Engineer: The target is an LprI family lysozyme inhibitor protein from Gillisia sp. Hel_I_29: MKKIFLFLSIILCSNTFAQKTELLEQVDFETRKYKDSIIQLNKFSNNLEFVIEKFRINKKMDLEIENDYTTAGMLQATYNAYASYDVLLNKYYKELLHKLNPKDKETLKQAQRNWIKFKDSEMKLNNLVSKDEYSGGGTIQQLFVASRNLELVETRLNEIYEYLNSRIMTDSKY

The starting binder is a 75-residue minibinder: SLYLEVMLKFFRGMLRAAKDRGVLLTPDGSPDPKHPKESEEIYRARRQIRRQARLEGRSFSELDSLYDDAVEEQR

Folding the sequences together gives this model.
């Protein structure tokens, strides 16, 4: 009896792992297909990596929602995308810091600290207006809150990347 | 905006969930009396997404196509 429960648990875990692996393989396939199409059309040559990174996050979210379009599933896909955009924001923030003269880094650090405070306050307001009193309620409101929070991080990512890719025109490194 | 794009992804998911539950989607958006809560959720989501699209100066064609495709898939 105990061996049967362990065996069934292993089978269930293996099926879940195989499903996740298939999803990630499909994400990689769709991302490669997109990358090849952009290269063939000669688009985004100076920001190819950034465009591909964002495409991969969004495609993964698409496929996760297709796999589980319950409210909980769609929320989880959105939280996963938020985490992925946050990783990407930290990557390019560090690259931007590296491009700056040491005496100037504090200006960027202060801007980022202030943005974090803004983001946290904005997320509170976003959640506040989702209450039944203001929104009229419904399960969709949690999803709209999550999507608005996702846009906050993606917007900051784009702003940081713009400094790095478009505003700084020199190749100096510090 | 990413916000509107993700709202549309959620709407597609909602419509698919409704199909799985047997909720009738009508061409004019009339509620299914057998599933009044689900019908109300779809209606309110569609209205709020339409309002966001209007705010952004975007057409309603993608939103309307998602709904129309879901209606057609019931046939």
């Amino acid at each position: 009896m105990k061996k049967i429960f362990l065996f069934l648990s292993i089978i269930l875990c293996s099926n879940t792992f195989a499903q996740k692996t298939e999803l990630l393989e499909q994400v990689d396939f769709e991302t490669r297909k997109y990358k090849d199409s952009i290269i063939q059309l000669n688009k985004f040559s100076n920001n190819l990596e950034f465009v591909i990174e964002k495409f991969r996050i969004n495609k993964k979210m698409d496929l996760e929602i297709e796999n589980d379009y319950t409210t909980a599933g769609m929320l989880q896909a959105t939280y996963n995308a938020y985490a992925s955009y946050d990783v990407l924001l930290n990557k390019y923030y560090k690259e931007l810091l590296h491009k700056l003269n040491p005496k100037d880094k504090e200006t960027l650090k202060q801007a980022q600290r202030n943005w974090i405070k803004f983001k946290d306050s904005e997320m509170k307001l976003n959640n506040l207006v989702s209450k039944d009193e203001y929104s009229g309620g419904g399960t969709i409101q949690q999803l709209f809150v999550a999507s608005r929070n996702l846009e906050l991080v993606e917007t900051r990512l784009n702003e940081i990347y713009e400094y790095l890719n478009s505003r700084i025109m020199t190749d100096s490194k510090y | 905006s990413l916000y509107l794009e993700v709202m549309l992804k959620f709407f597609r998911g909602m419509l698919r969930a409704a199909k799985d539950r047997g909720v009738l989607l009508t061409p004019d958006g009339s509620p299914d009396p057998k599933h009044p809560k689900e019908s109300e959720e779809i209606y309110r989501a569609r209205r709020q997404i339409r309002r966001q699209a209007r705010l952004e100066g975007r057409s309603f064609s993608e939103l309307d196509s998602l709904y129309d495709d879901a209606v057609e898939e019931q046939r």

Where does it sit?

Analyst: On a mostly helical surface. Binder helix 1 runs from target Y85, L150 and E151, past M61 and D62, to Y69. Helix 2 meets target I140, F144 and the glycine loop at G136 to G138. All structures and binding effects here are computed predictions, not experimental findings. Each candidate is built on, and compared with, the best design so far, called the reference.

Engineer: Are the binder replacements K9R, D20E, E41W and A45S expected to increase affinity?

Analyst: No, a decrease is expected. R9 keeps the salt bridge to target D62 but leaves I65, and W41 gives up a hydrogen bond to the target's T139 backbone. Either could matter, since E20 and S45 keep their partners.

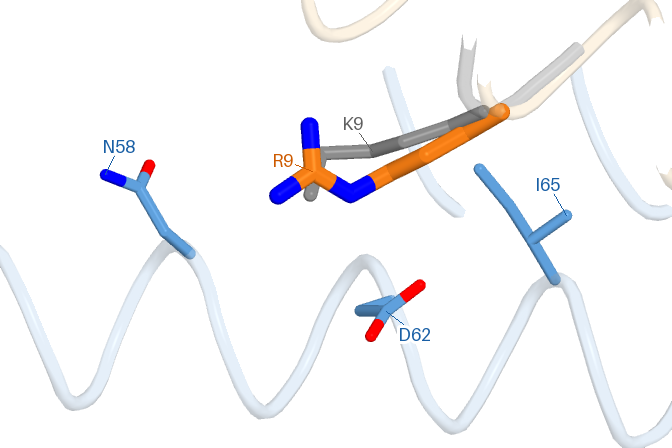
K9R near target N58, D62 and I65, with the old side chain gray, the new one orange and target residues blue. These views use one predicted model apiece and draw its polar contacts as dashes; only those that persist from model to model count as bonds in the text.

Engineer: Evaluate V6T with F10I: better, worse or equivalent?

Analyst: A better predicted binder, and the new reference. T6 still touches target M61 and S147. The smaller I10 keeps M74 and L143 but lets go of I65, T78, F144 and S147, while binder S1 gains a hydrogen bond to target E151. The contacts alone don't explain the gain.

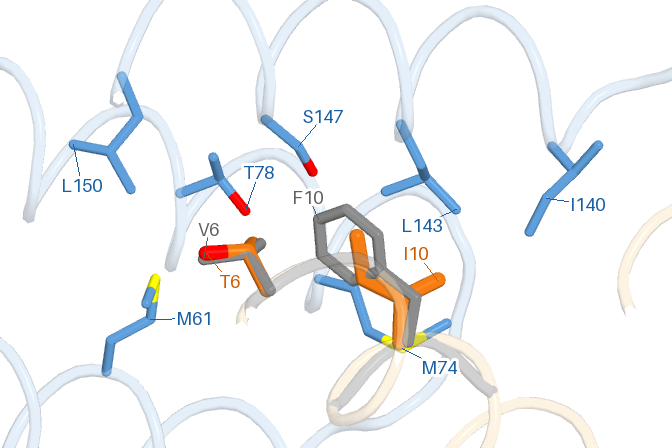
F10I and V6T among target M61, M74, L143 and S147.

Engineer: Which way does affinity move with Y3D and M14W?

Analyst: Downward, in the prediction. Y3 lies against target S147, R148 and E151, whereas the short, acidic D3 holds nothing steadily. W14 adds a hydrogen bond to target T139 and contact with L143, apparently too little to compensate.

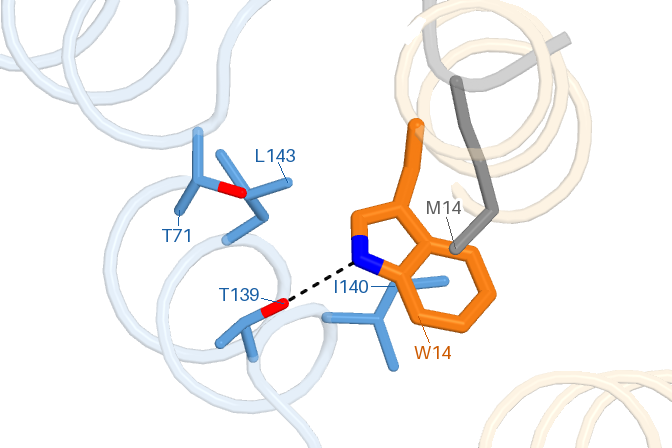
M14W near target T139, I140 and L143.

Engineer: Up, down or flat after T6F and M7Y?

Analyst: Predicted binding is sharply down. Each new ring adds a target partner, L150 for F6 and S147 for Y7, but binder L2 loses target Y85 and L150. The extra bulk may displace the start of helix 1.

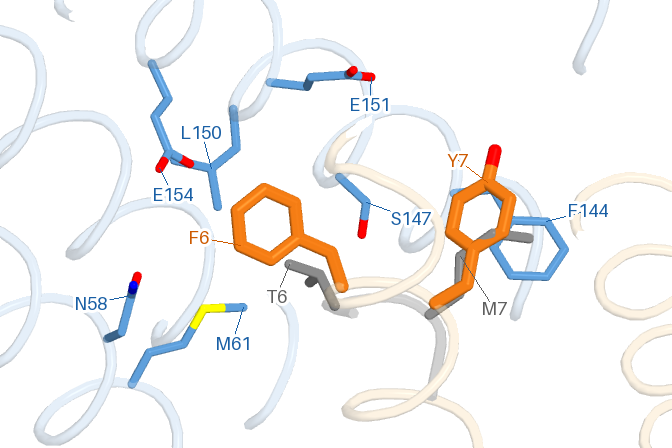
T6F and M7Y near target M61, F144, S147 and L150.

Engineer: Is the L2F, Y3W variant stronger or weaker than the reference?

Analyst: Weaker, as modelled. F2 keeps leucine's partners, and W3 reaches target F144 but loses the backbone hydrogen bond to E151. Binder T6 and K9 also leave target M61, so larger rings may seat the helix less well.

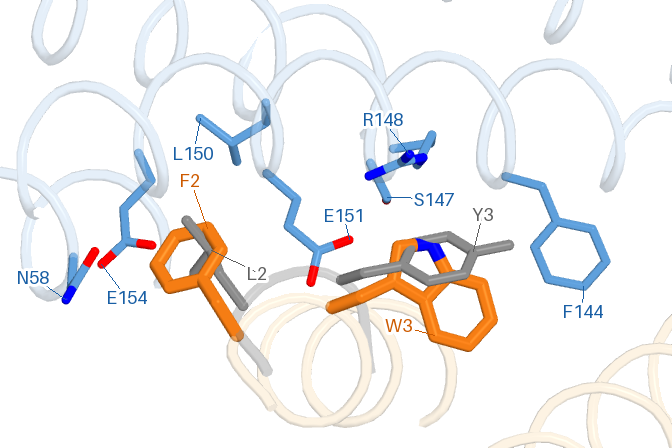
L2F and Y3W near target F144, R148, L150 and E151.

Engineer: Should K9E with I10G raise affinity?

Analyst: No, a large drop is expected. E9 turns the salt bridge with target D62 into a meeting of like charges. G10, lacking a side chain, only grazes target M74 and L143. Both changes plausibly hurt.

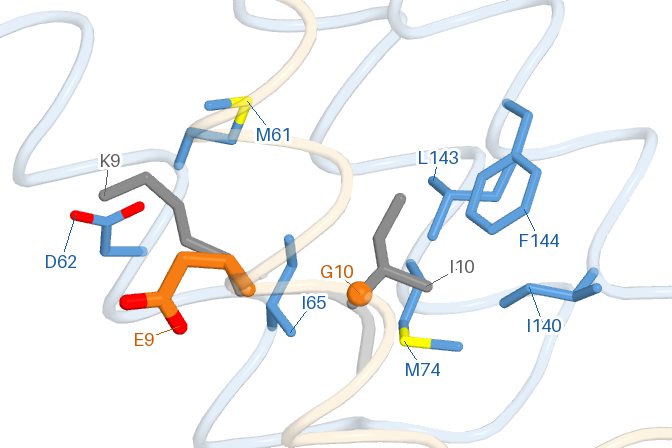
K9E and I10G near target D62, M74 and L143.

Engineer: How do you evaluate L2A with Y3F?

Analyst: A worse predicted binder. F3 preserves tyrosine's contacts and adds target F144, but A2 no longer reaches Y85, L150 or E154. That lost hydrophobic cover seems the likelier cause.

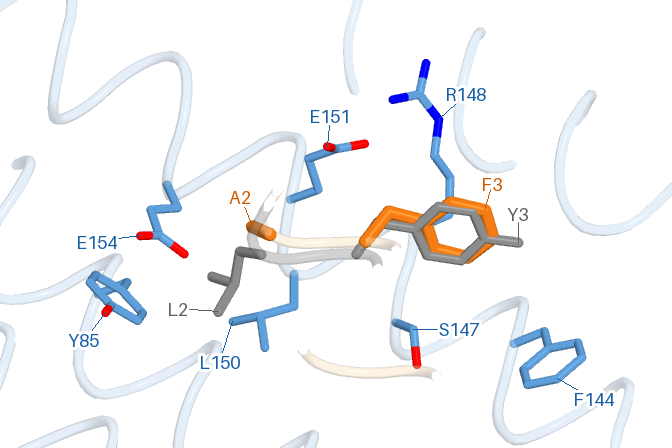
Y3F and L2A near target Y85, F144, L150 and E151.

Engineer: Where do S1D and L2E take affinity?

Analyst: Far downward, by prediction. D1 forms hydrogen bonds with target N58 and E154, but puts its negative charge beside E154. E2 holds none of leucine's contacts. Acids seem poorly suited to this partly hydrophobic, partly acidic patch.

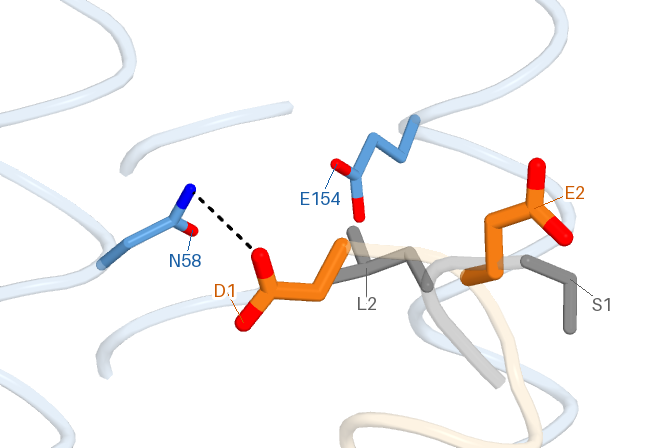
S1D and L2E near target N58 and E154, with the old binder laid onto the new pose.

Engineer: Up, down or flat with L2K, K9Y, R16F and Q48Y?

Analyst: Steeply down, as computed. K2 adds hydrogen bonds to target N58 and Y85, and F16 reaches E66. However, Y9 cannot form the salt bridge to target D62, and Y48 drops the hydrogen bond to Q141. No single cause is isolated.

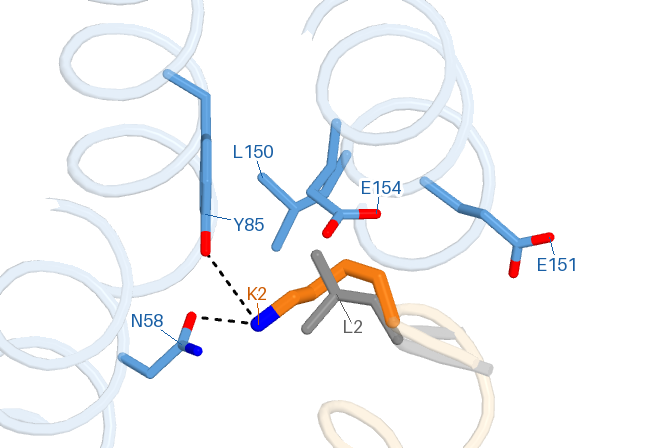
L2K among target N58, Y85, L150, E151 and E154.

Engineer: Stronger or weaker with M7L, E41D, A45L and Q48E?

Analyst: Stronger in the prediction, so all four enter the reference. L7 stays on target F144, and L45 settles against that ring, which alanine only brushes. E48 trades a hydrogen bond with target Q141 for a salt bridge to R148, though binder R51 now sits near that same positive charge. D41 remains peripheral. Better cover of F144 may help, but the credit belongs to the set.

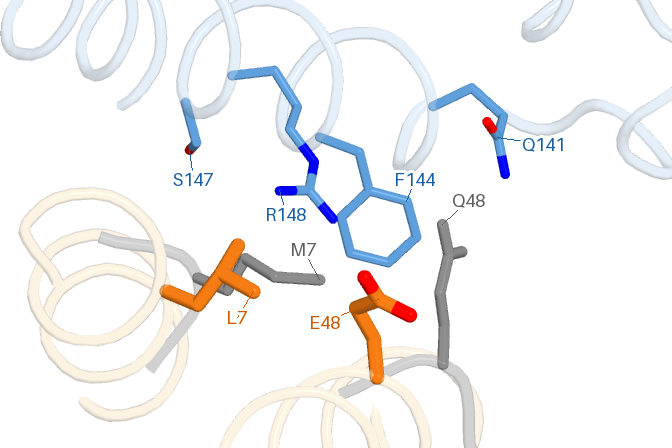
Q48E and M7L near target Q141, F144, S147 and R148.

Engineer: Is an increase expected from T6D, K9V, M14R and A17Y?

Analyst: No, a large decrease is expected. D6 leaves target S147 and brings a like charge near E154, while V9 forfeits the bridge to D62. R14 gains a hydrogen bond to target T71 and Y17 stays on Y69, seemingly without offsetting those costs.

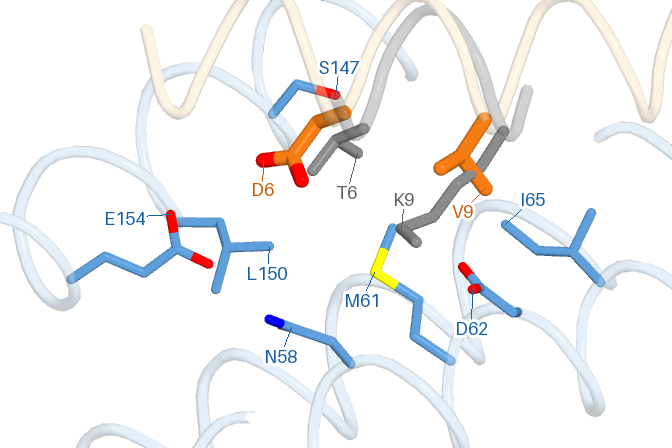
K9V and T6D near target D62, S147 and E154.

Engineer: Evaluate R44F with L45M.

Analyst: About equivalent in the prediction, so the reference stands. F44 loses arginine's hydrogen bonds to the target backbone at S135 and G137, while M45 covers both I140 and F144. Either the effects cancel or those bonds contribute little.

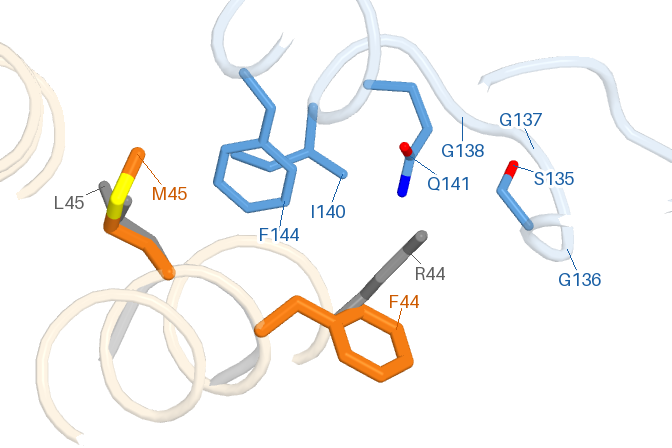
R44F and L45M near target S135, G137, I140 and F144.

Engineer: Which direction for Y3I with K9E?

Analyst: Predicted affinity moves far downward. I3 keeps tyrosine's partners and its backbone hydrogen bond. E9 replaces the salt bridge with like charges at target D62 and E66, making repulsion the likelier explanation.

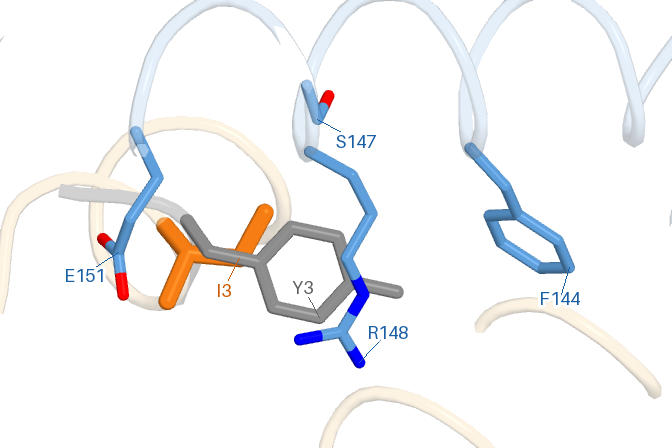
Y3I near target F144, S147, R148 and E151.

Engineer: Up, down or flat after L2R and G13W?

Analyst: Down, as modelled. R2 gains a salt bridge to target E154 but loses Y85. W13 rests against target I65, E66 and Y69, where glycine makes little contact. More contact need not mean a better fit.

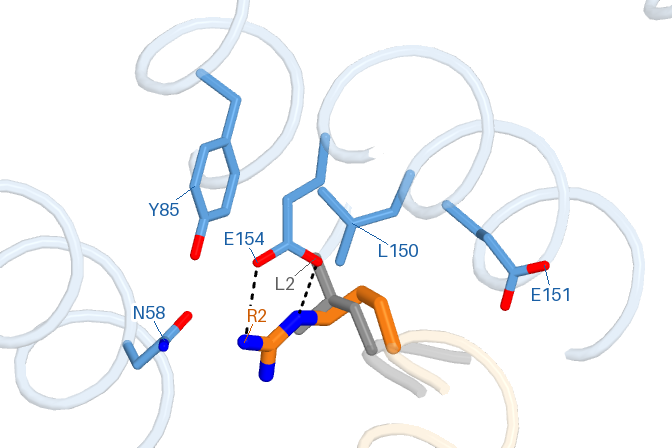
L2R near target Y85, L150, E151 and E154.

Engineer: Stronger or weaker with binder E40Q, E48Q, A53L and R58K?

Analyst: Neither; predicted binding is about the same, and none is kept. Only position 48 touches the target steadily. Q48 stays on target F144 without bridging to R148, and binder R51's like-charge encounter also disappears. The bridge therefore seems dispensable here.

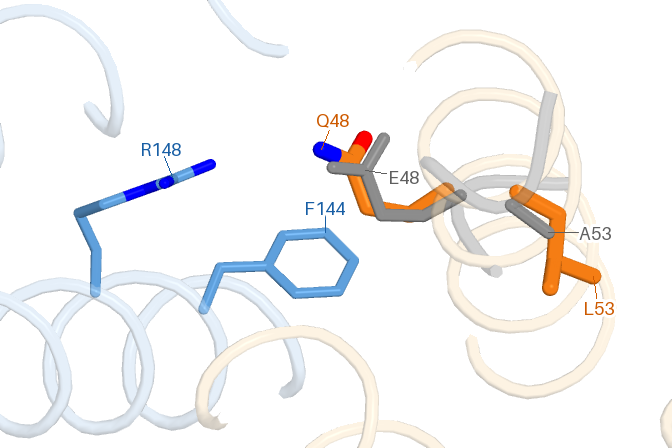
E48Q and A53L, with target F144 and R148.

Engineer: Would L7K, R12K, R16H and R44H increase affinity?

Analyst: No, a large loss is expected. K7 abandons target F144, H44 loses the backbone hydrogen bonds, and binder Y3 slips off target S147 and R148. K12 stays clear and H16 keeps target Y69. Since R44F is tolerated alongside L45M, the charge at position 7 is a reasonable suspect.

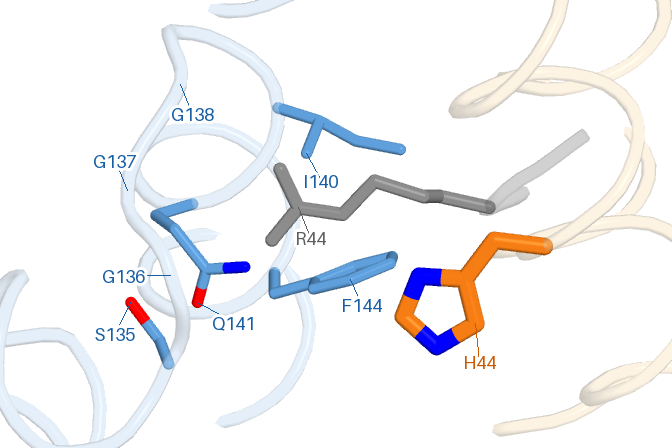
R44H near target S135, G137, I140 and F144.

Engineer: Better, worse or equivalent with L2R and E48N?

Analyst: A worse predicted binder. R2 bonds to target N58 and E154 but again leaves Y85. N48 keeps target F144 and loses the R148 bridge. That bridge looks dispensable with glutamine, so suspicion falls more on position 2.

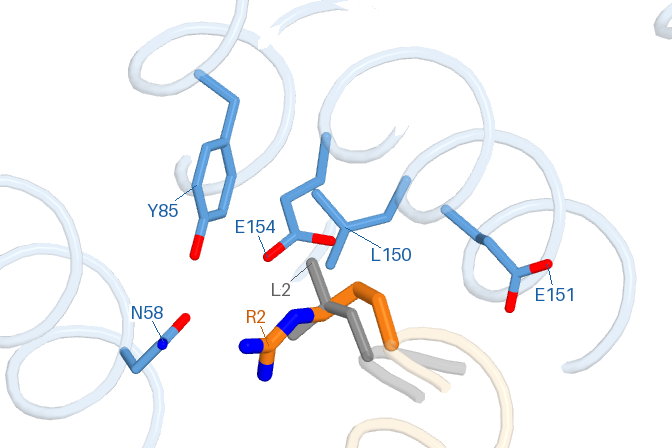
L2R near target N58, Y85, L150 and E154.

Engineer: Which way does affinity go with L45A and E48Q?

Analyst: Far downward, as computed. A45 only skims target F144, Q48 loses the R148 bridge, and binder L2 comes away from target Y85 and L150. E48Q is tolerated in another combination, which points toward the missing leucine, though L45A never appears alone.

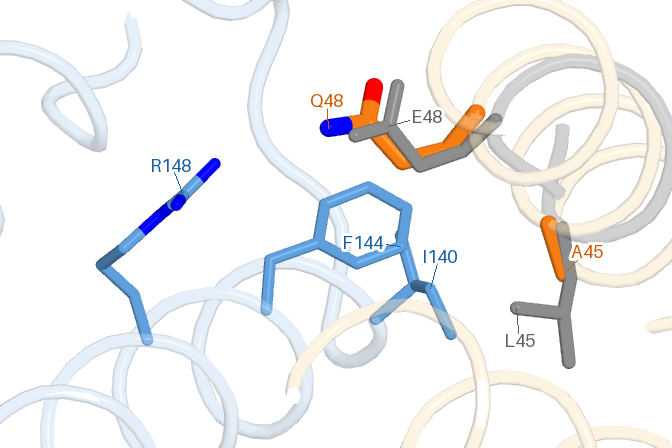
E48Q and L45A near target I140, F144 and R148.

Engineer: Which design is best overall?

Analyst: The reference carrying V6T, M7L, F10I, E41D, A45L and Q48E. Its modelled interface is confident, and it is predicted to bind far better than the start: SLYLETLLKIFRGMLRAAKDRGVLLTPDGSPDPKHPKESEDIYRLRREIRRQARLEGRSFSELDSLYDDAVEEQR

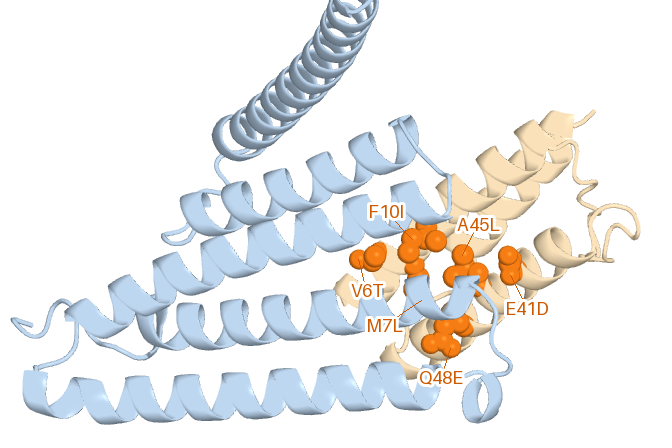
The final complex, target pale blue and binder pale orange, with side chains that differ from the start as orange spheres.

Engineer: What does this target want from a binder?

Analyst: The predictions favor moderately sized hydrophobic side chains: L2 against target Y85 and L150, I10 against M74 and L143, and L7 and L45 around F144, with methionine apparently acceptable at 45. They favor a small, uncharged residue at binder position 6, Y3 along target S147, R148 and E151, and K9 paired with target D62. Binder R16, A17 and D20 cover target Y69, while the polar bonds of binder R44 and E48 appear more negotiable.

They disfavor acids at binder positions 1, 2, 3, 6 and 9, charge at 7, added bulk at 2 and 6, and stripping the side chains at 2, 10 or 45. Because replacements always come in groups, each preference is an inference.